Engineer: The site on this DUF86 domain-containing protein mixes greasy helical surface with charged and polar side chains, so a binder has to cover the one without stranding the other.

The target sequence is: MNRDKVYIEHIIECIEKVEEMSLEGKGAFLDNYKVRDVILRNLQVMAESTQRISQDMKESNPNVKWSQISGFRNVLVHEYMGLDMELVWAVIENDIPILKKTIKNISKKL

The starting minibinder is: QEEEEEEEEEEDEEIEKEAKEAEKELESSEDSGEEKSFLLRLLALFRKVILKKKKRRKEERKRQ

Structure prediction before any mutation:
């Protein structure tokens, strides 16, 4: 049963949706709740999907920062008026492209 | 009301535990500075959530 492939493909899909909505720009992310909510929801679903990846897959791909992505999911669900959206945007700009590359490399091996 | 306060304290303890875990990972990391950048942003996010929760509770106590 290849459930990891399903989660890997879903992770890539979520990242692509984040990237698409991010074309609206940082200002839209900060000021337009509809743009922001779509981005945040897809980031959360992406991070949750990484938690469902098998331990064997994670151990075979240690270049992906699995524990840090899980921590990112945890901060996203604790959006108790404390989430710094400028820092979230910095993650989108700087960290998400790296994650996309590493996840796509896993997808090529499936 | 008492159940709500207990659930809120448990969430705070989880958030603070996760921030401490991120701090420990940062201290033990052998990664270079660029590979640490996600962990640094994550730590900053946790710290901001904690600070805003503390500020909100301080304001709530003033109203009691």
């Amino acid at each position: 049963m290849n459930r990891d492939k399903v989660y890997i493909e879903h992770i890539i899909e979520c990242i692509e949706k984040v990237e698409e909505m991010s074309l609206e720009g940082k200002g839209a992310f900060l000021d337009n709740y509809k743009v922001r909510d779509v981005i945040l929801r897809n980031l959360q679903v992406m991070a949750e999907s990484t938690q469902r990846i098998s331990q064997d897959m994670k151990e075979s791909n240690p270049n992906v920062k699995w524990s840090q992505i899980s921590g990112f999911r945890n901060v996203l669900v604790h959006e108790y008026m404390g989430l710094d959206m400028e820092l979230v945007w910095a993650v989108i700009e700087n960290d998400i492209p790296i994650l996309k590359k590493t996840i796509k490399n896993i997808s090529k091996k499936l | 009301q008492e159940e709500e306060e207990e659930e809120e304290e448990e969430e705070d303890e989880e958030i603070e535990k996760e921030a401490k875990e991120a701090e420990k990972e940062l201290e033990s990391s052998e990664d270079s500075g660029e590979e640490k950048s996600f962990l640094l942003r994550l730590l900053a996010l946790f710290r901001k959530v904690i600070l805003k929760k503390k500020k909100r509770r301080k304001e709530e106590r003033k109203r009691q």

Analyst: Every structure and outcome here is computed by modelling the interface, not measured. Each round is compared with the baseline, the best design so far.

Engineer: The first round changes K to A at position 20, in binder helix 1, where the lysine has no steady target contact. Predicted gain, loss, or wash?

Analyst: A wash, so the baseline stays. Alanine makes no steady contact either.

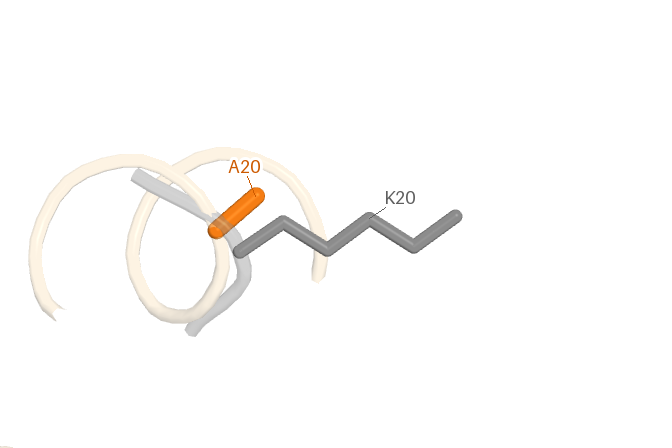
K20A, with no target residue close enough to draw; close-ups show old side chains in gray, new ones in orange and target residues in blue. Throughout, dashed lines are the polar contacts of just the one model drawn; a bond that most other predictions lack is treated as absent in the text.

Engineer: Next come E to L at 11, L to I at 45 and K to V at 52. E11 has no steady partner. In helix 2, L45 rests on target F72, V75, D84 and L87, and K52 on G82. Is modelled binding tighter or looser?

Analyst: Tighter, and all three carry forward. I45 meets target L87 and V88, V52 keeps G82, and L11 has no steady contact in this model. Branched nonpolar side chains may suit the greasy surface, but no single substitution can be credited.

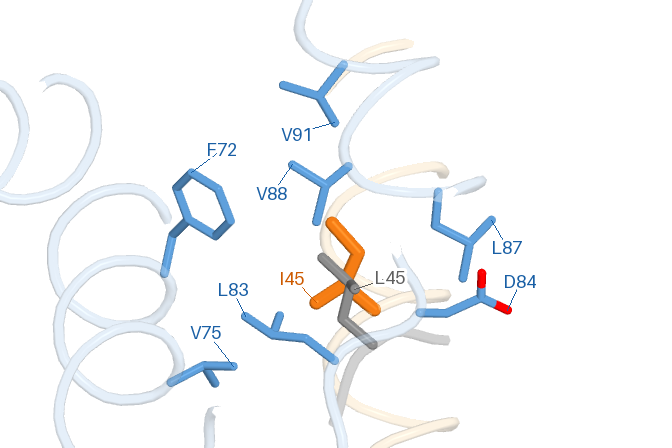
L45I with target F72, V75, L87 and V88.

Engineer: Now E to N at 8, which lacks a steady contact, and L to M at 42, which lies against target Q68 and F72. Are they predicted to strengthen or weaken binding?

Analyst: To strengthen it, and both join the baseline. N8 remains unengaged, M42 touches target F72 and V91, and binder F38 picks up K65. Flexible methionine plausibly fits this hydrophobic patch better, though it isn't tested alone.

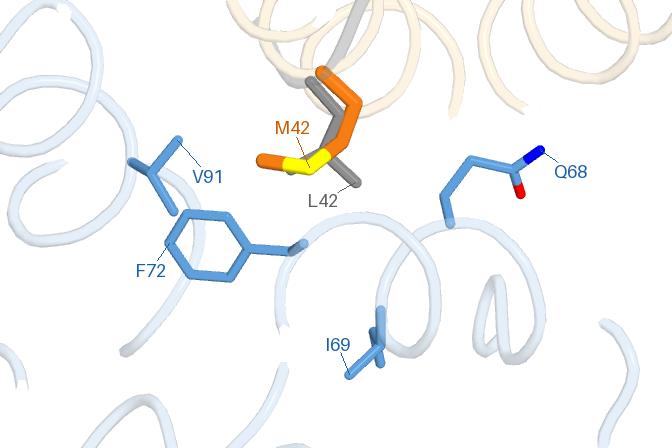
L42M with target Q68, F72 and V91.

Engineer: Take E to P at 14, E to D at 18, L to A at 39 and K to Y at 53. E14 grazes target N74, while E18 hydrogen-bonds to it and touches G71. L39 lies on K65 and Q68, and K53 pairs with E79. Would the predicted grip strengthen?

Analyst: No, it weakens, and the baseline stays. P14 and D18 keep their contacts, but A39 and Y53 lose theirs. Lost packing, the missing salt bridge or a proline straining helix 1 could each contribute.

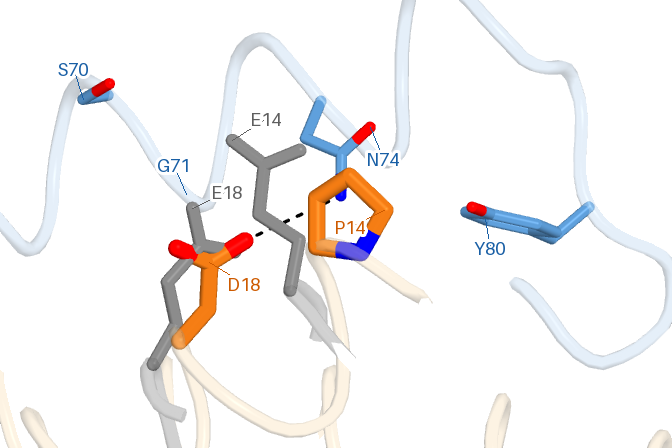
E18D and E14P with target G71 and N74.

Engineer: What about L to V at 11, E to P at 25, F to M at 38 and R to Q at 41? L11 now touches target H78, and E25 pairs with K65. F38 nestles among K65, Q68, I69 and D95. R41 lies along A90, V91 and N94 and pairs with D95. Computed gain, loss, or wash?

Analyst: A large loss, with no reliable placement of the binder. Removing an aromatic ring and two salt bridges while adding a helical proline offers several possible causes.

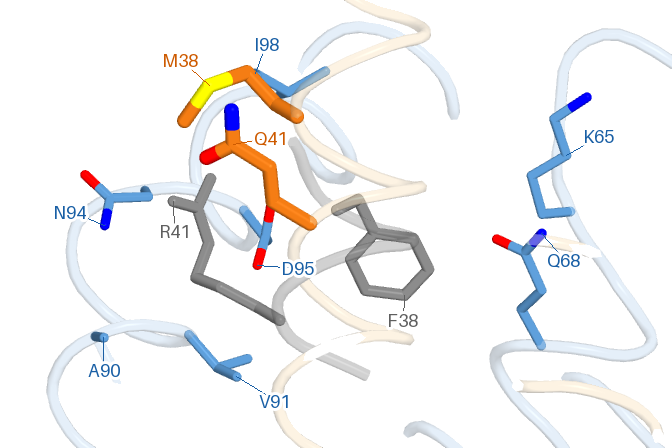
F38M and R41Q with target K65, Q68, V91 and D95.

Engineer: Then F to T at 38, I to V at 45 and V to H at 49. F38 has those same partners, I45 currently touches target F72 and L87, and V49 covers V75, E79 and G82. Tighter or looser in the prediction?

Analyst: Far looser, with no dependable bound structure. Two hydrophobic side chains shrink and a third turns polar, which probably undermines the packing of helix 2.

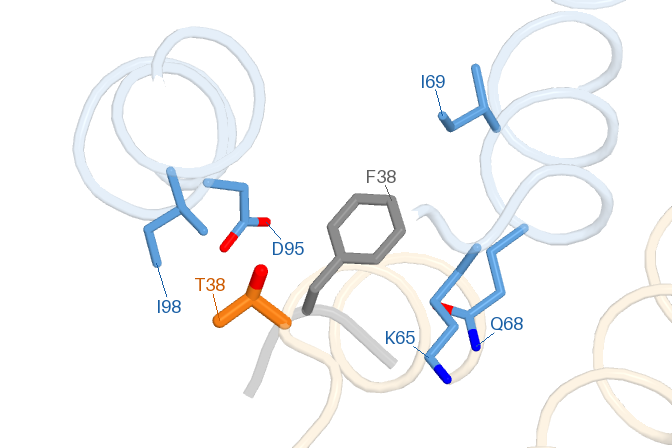
F38T with target K65, Q68, I69 and D95.

Engineer: Consider E to Y at 18, which touches target G71 and N74, with F to S at 38, beside Q68 and I69. Is binding predicted to strengthen or weaken?

Analyst: To weaken greatly, leaving the binder's position uncertain. Serine can hardly fill a ring's space, though tyrosine might also crowd the target.

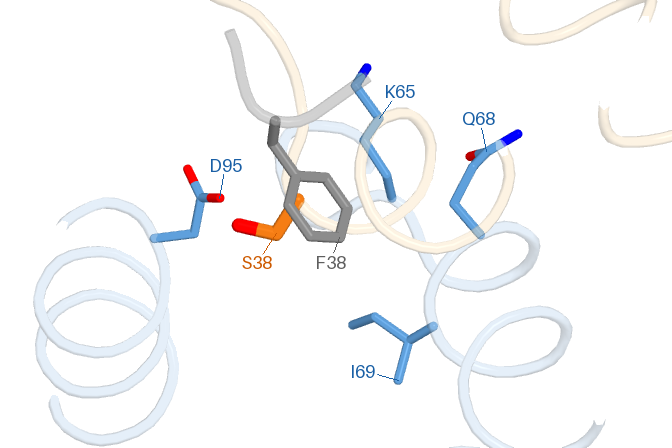
F38S laid onto the earlier design's pose, with target K65, Q68, I69 and D95.

Engineer: Would F to V at 38, in that same niche, plus A to V at 44, which touches target L87, strengthen the modelled grip?

Analyst: No, it weakens sharply, and no convincing complex emerges. Valine may be too small at 38, too bulky at 44, or both. The baseline is still the one from round three.

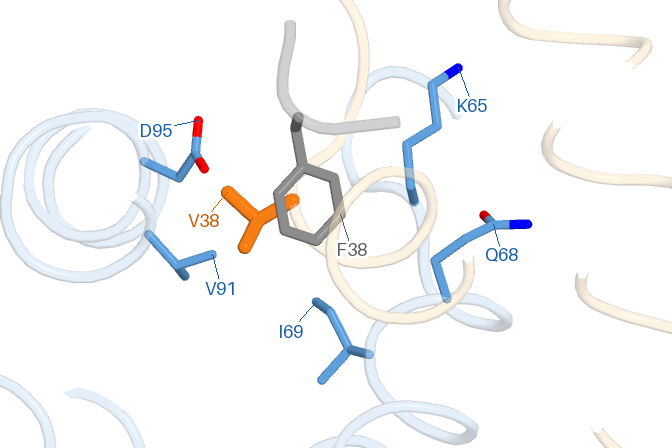
F38V laid onto the earlier design's pose, with target Q68, I69, V91 and D95.

Engineer: A quick check on E to A at position 7, in helix 1 with no steady target partner: predicted gain, loss, or wash?

Analyst: A wash, and it isn't kept. Alanine stays out of the interface too. Binder R56 gains a salt bridge to target E79, without evident benefit.

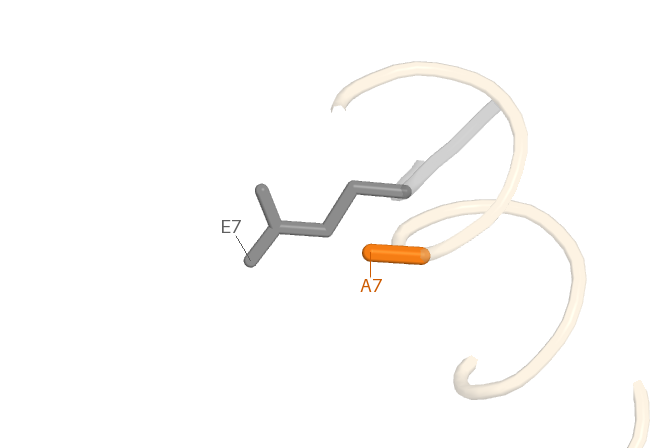
E7A, with no target residue close enough to draw.

Engineer: Next are L to A at 11, D to E at 31, L to E at 39 and K to M at 48. L11 touches target H78, loop residue D31 pairs with K65, L39 lies on K65 and Q68, and K48 pairs with D84. Is computed binding tighter or looser?

Analyst: Much looser, without a trustworthy pose, so these are dropped. Losing two leucines, and placing a charge where one was packed, may be costly, but the four effects can't be separated.

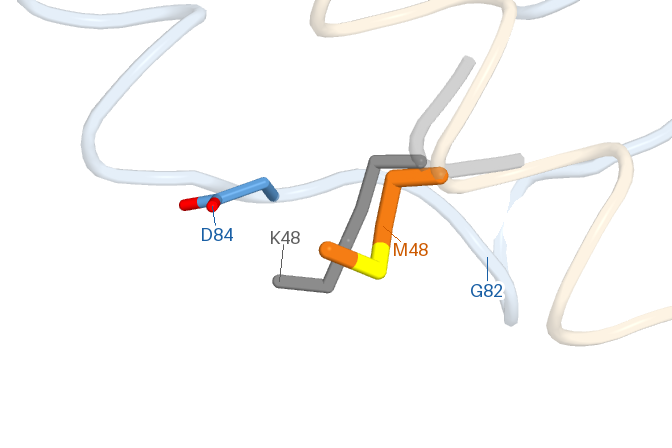
K48M with target G82 and D84.

Engineer: Now E to Y at 25, E to Y at 34 and R to E at 41. E25 pairs with target K65, E34 leans on I98, and R41 pairs with D95. Predicted to strengthen or weaken binding?

Analyst: To weaken it severely, with no credible docking, so the baseline holds. Glutamate at 41 would face target D95 with like charge. That repulsion is a plausible cause, as are the bulky tyrosines.

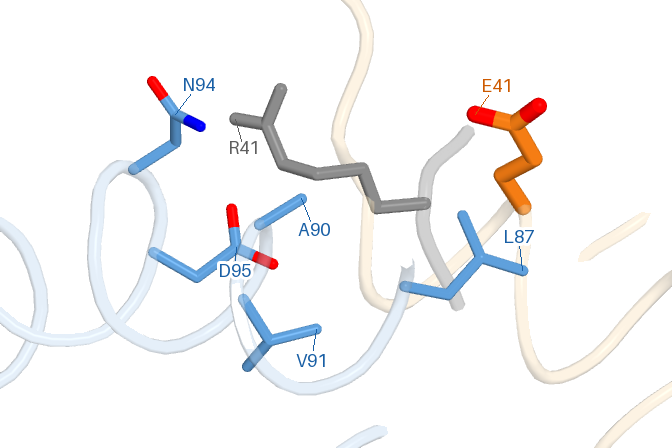
R41E with target A90, V91, N94 and D95.

Engineer: Would E to Y at 14 and F to Q at 46 strengthen the predicted grip? E14 only brushes target N74, while F46 covers G71, F72 and V75.

Analyst: No, it becomes far weaker, the pose is unresolved, and neither is kept. Glycine has no side chain, so target G71 leaves room for a ring that polar glutamine probably replaces poorly. Y14 may share the blame.

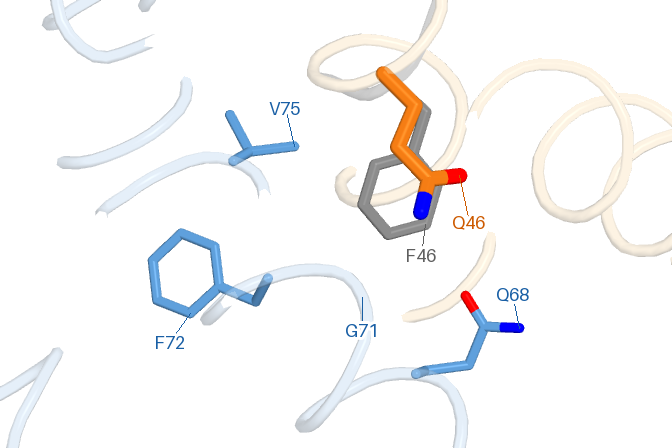
F46Q with target G71, F72 and V75.

Engineer: Here is F to V at position 38 alone, replacing the ring against target K65, Q68, I69 and D95. Modelled gain, loss, or wash?

Analyst: A large loss, again without a reliable pose, so F38 stays. This substitution suffices by itself. Methionine, threonine and serine also appear only in far poorer variants, which suggests that the niche needs a broad ring, beyond mere hydrophobicity.

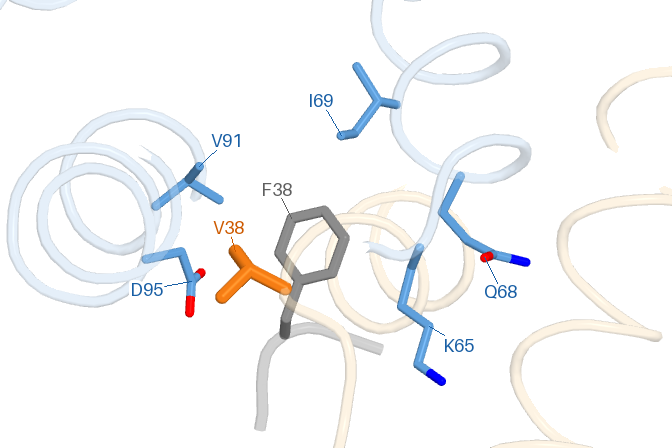
F38V alone, laid onto the earlier design's pose, with target K65, Q68, I69 and D95.

Engineer: Take I to L at 15, A to L at 22, E to D at 35 and F to Y at 46. I15 touches target E79, and A22 skims Q68. E35 meets N63 and pairs with K65, and F46 covers G71, F72 and V75. Is predicted binding tighter or looser?

Analyst: Looser, so the baseline stands. L15 keeps target E79 and L22 reaches Q68, but the shorter D35 loses N63 and its salt bridge. Y46 hydrogen-bonds to the G71 backbone yet leaves F72. Those losses may outweigh the new contacts.

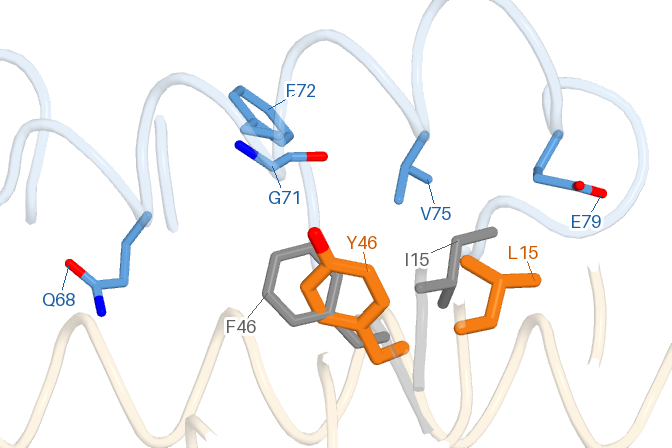
F46Y and I15L with target G71, F72, V75 and E79.

Engineer: Is A to T at position 22, where alanine in helix 1 hardly reaches target Q68, predicted to strengthen or weaken binding?

Analyst: To strengthen it, making a new baseline. T22 rests against target Q68 and hydrogen-bonds to it, and binder E18 gains a hydrogen bond to S67. Threonine's hydroxyl likely suits the glutamine amide, offering a bond that neither alanine nor leucine can.

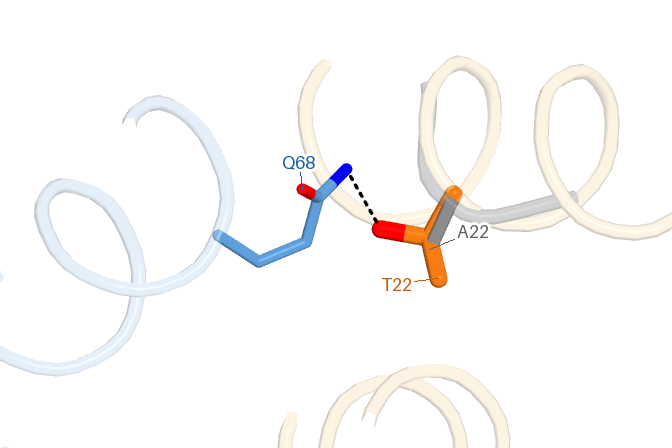
A22T with target Q68.

Engineer: Would I to T at 15, E to D at 18, D to N at 31 and L to E at 51 strengthen the computed grip? I15 touches target E79, E18 touches G71 and hydrogen-bonds to S67, D31 pairs with K65, and L51 has no steady contact.

Analyst: Yes, and all four are kept. T15 and D18 now only graze the target, N31 hydrogen-bonds to K65, and E51 remains unengaged. Binder F38 regains Q68, while K48 loses its salt bridge to D84. The contacts don't explain the improvement.

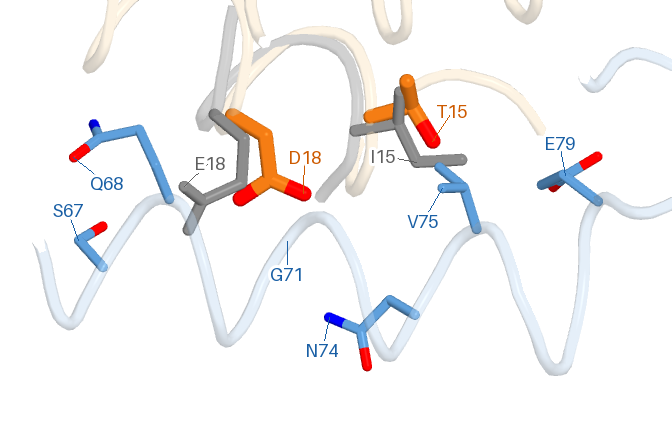
E18D and I15T with target S67, G71, N74 and E79.

Engineer: Which design is best overall?

Analyst: That last one, predicted to bind far better than the start, with a confidently modelled interface: QEEEEEENEELDEETEKDAKETEKELESSENSGEEKSFLLRMLAIFRKVIEVKKKRRKEERKRQ

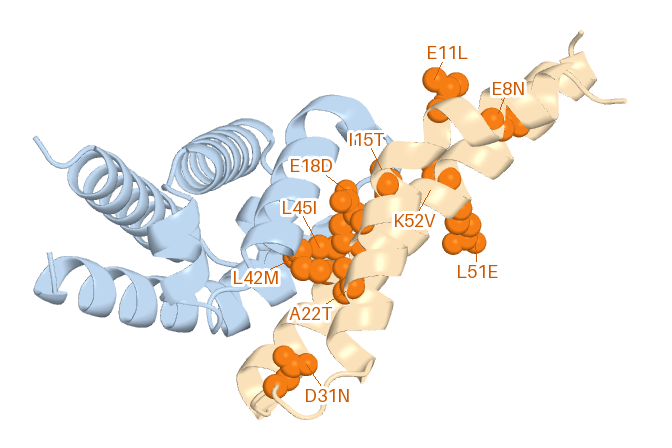
The final complex, with the target pale blue, the binder pale orange and side chains that differ from the start as orange spheres.

Engineer: So what does this target want from a binder?

Analyst: The predictions favor a hydrophobic stripe along binder helix 2. The clearest requirement is phenylalanine at 38, against target K65, Q68, I69 and D95. With evidence only from grouped substitutions, they also favor L39, M42, I45, F46, V49 and V52, covering the surface from target Q68 through F72, V75 and G82 to L87 and V91.

Around that stripe, they favor matching polar partners. Binder T22, supported by its own round, hydrogen-bonds to target Q68. Binder E25, N31 and E35 surround target K65, binder R41 pairs with target D95, and binder K53 with target E79.

They disfavor shrinking the ring at 38 and, less certainly, polar replacements in the stripe, an acid at 41 and prolines in helix 1. Alanine at binder position 7 or 20, away from the interface, makes little predicted difference.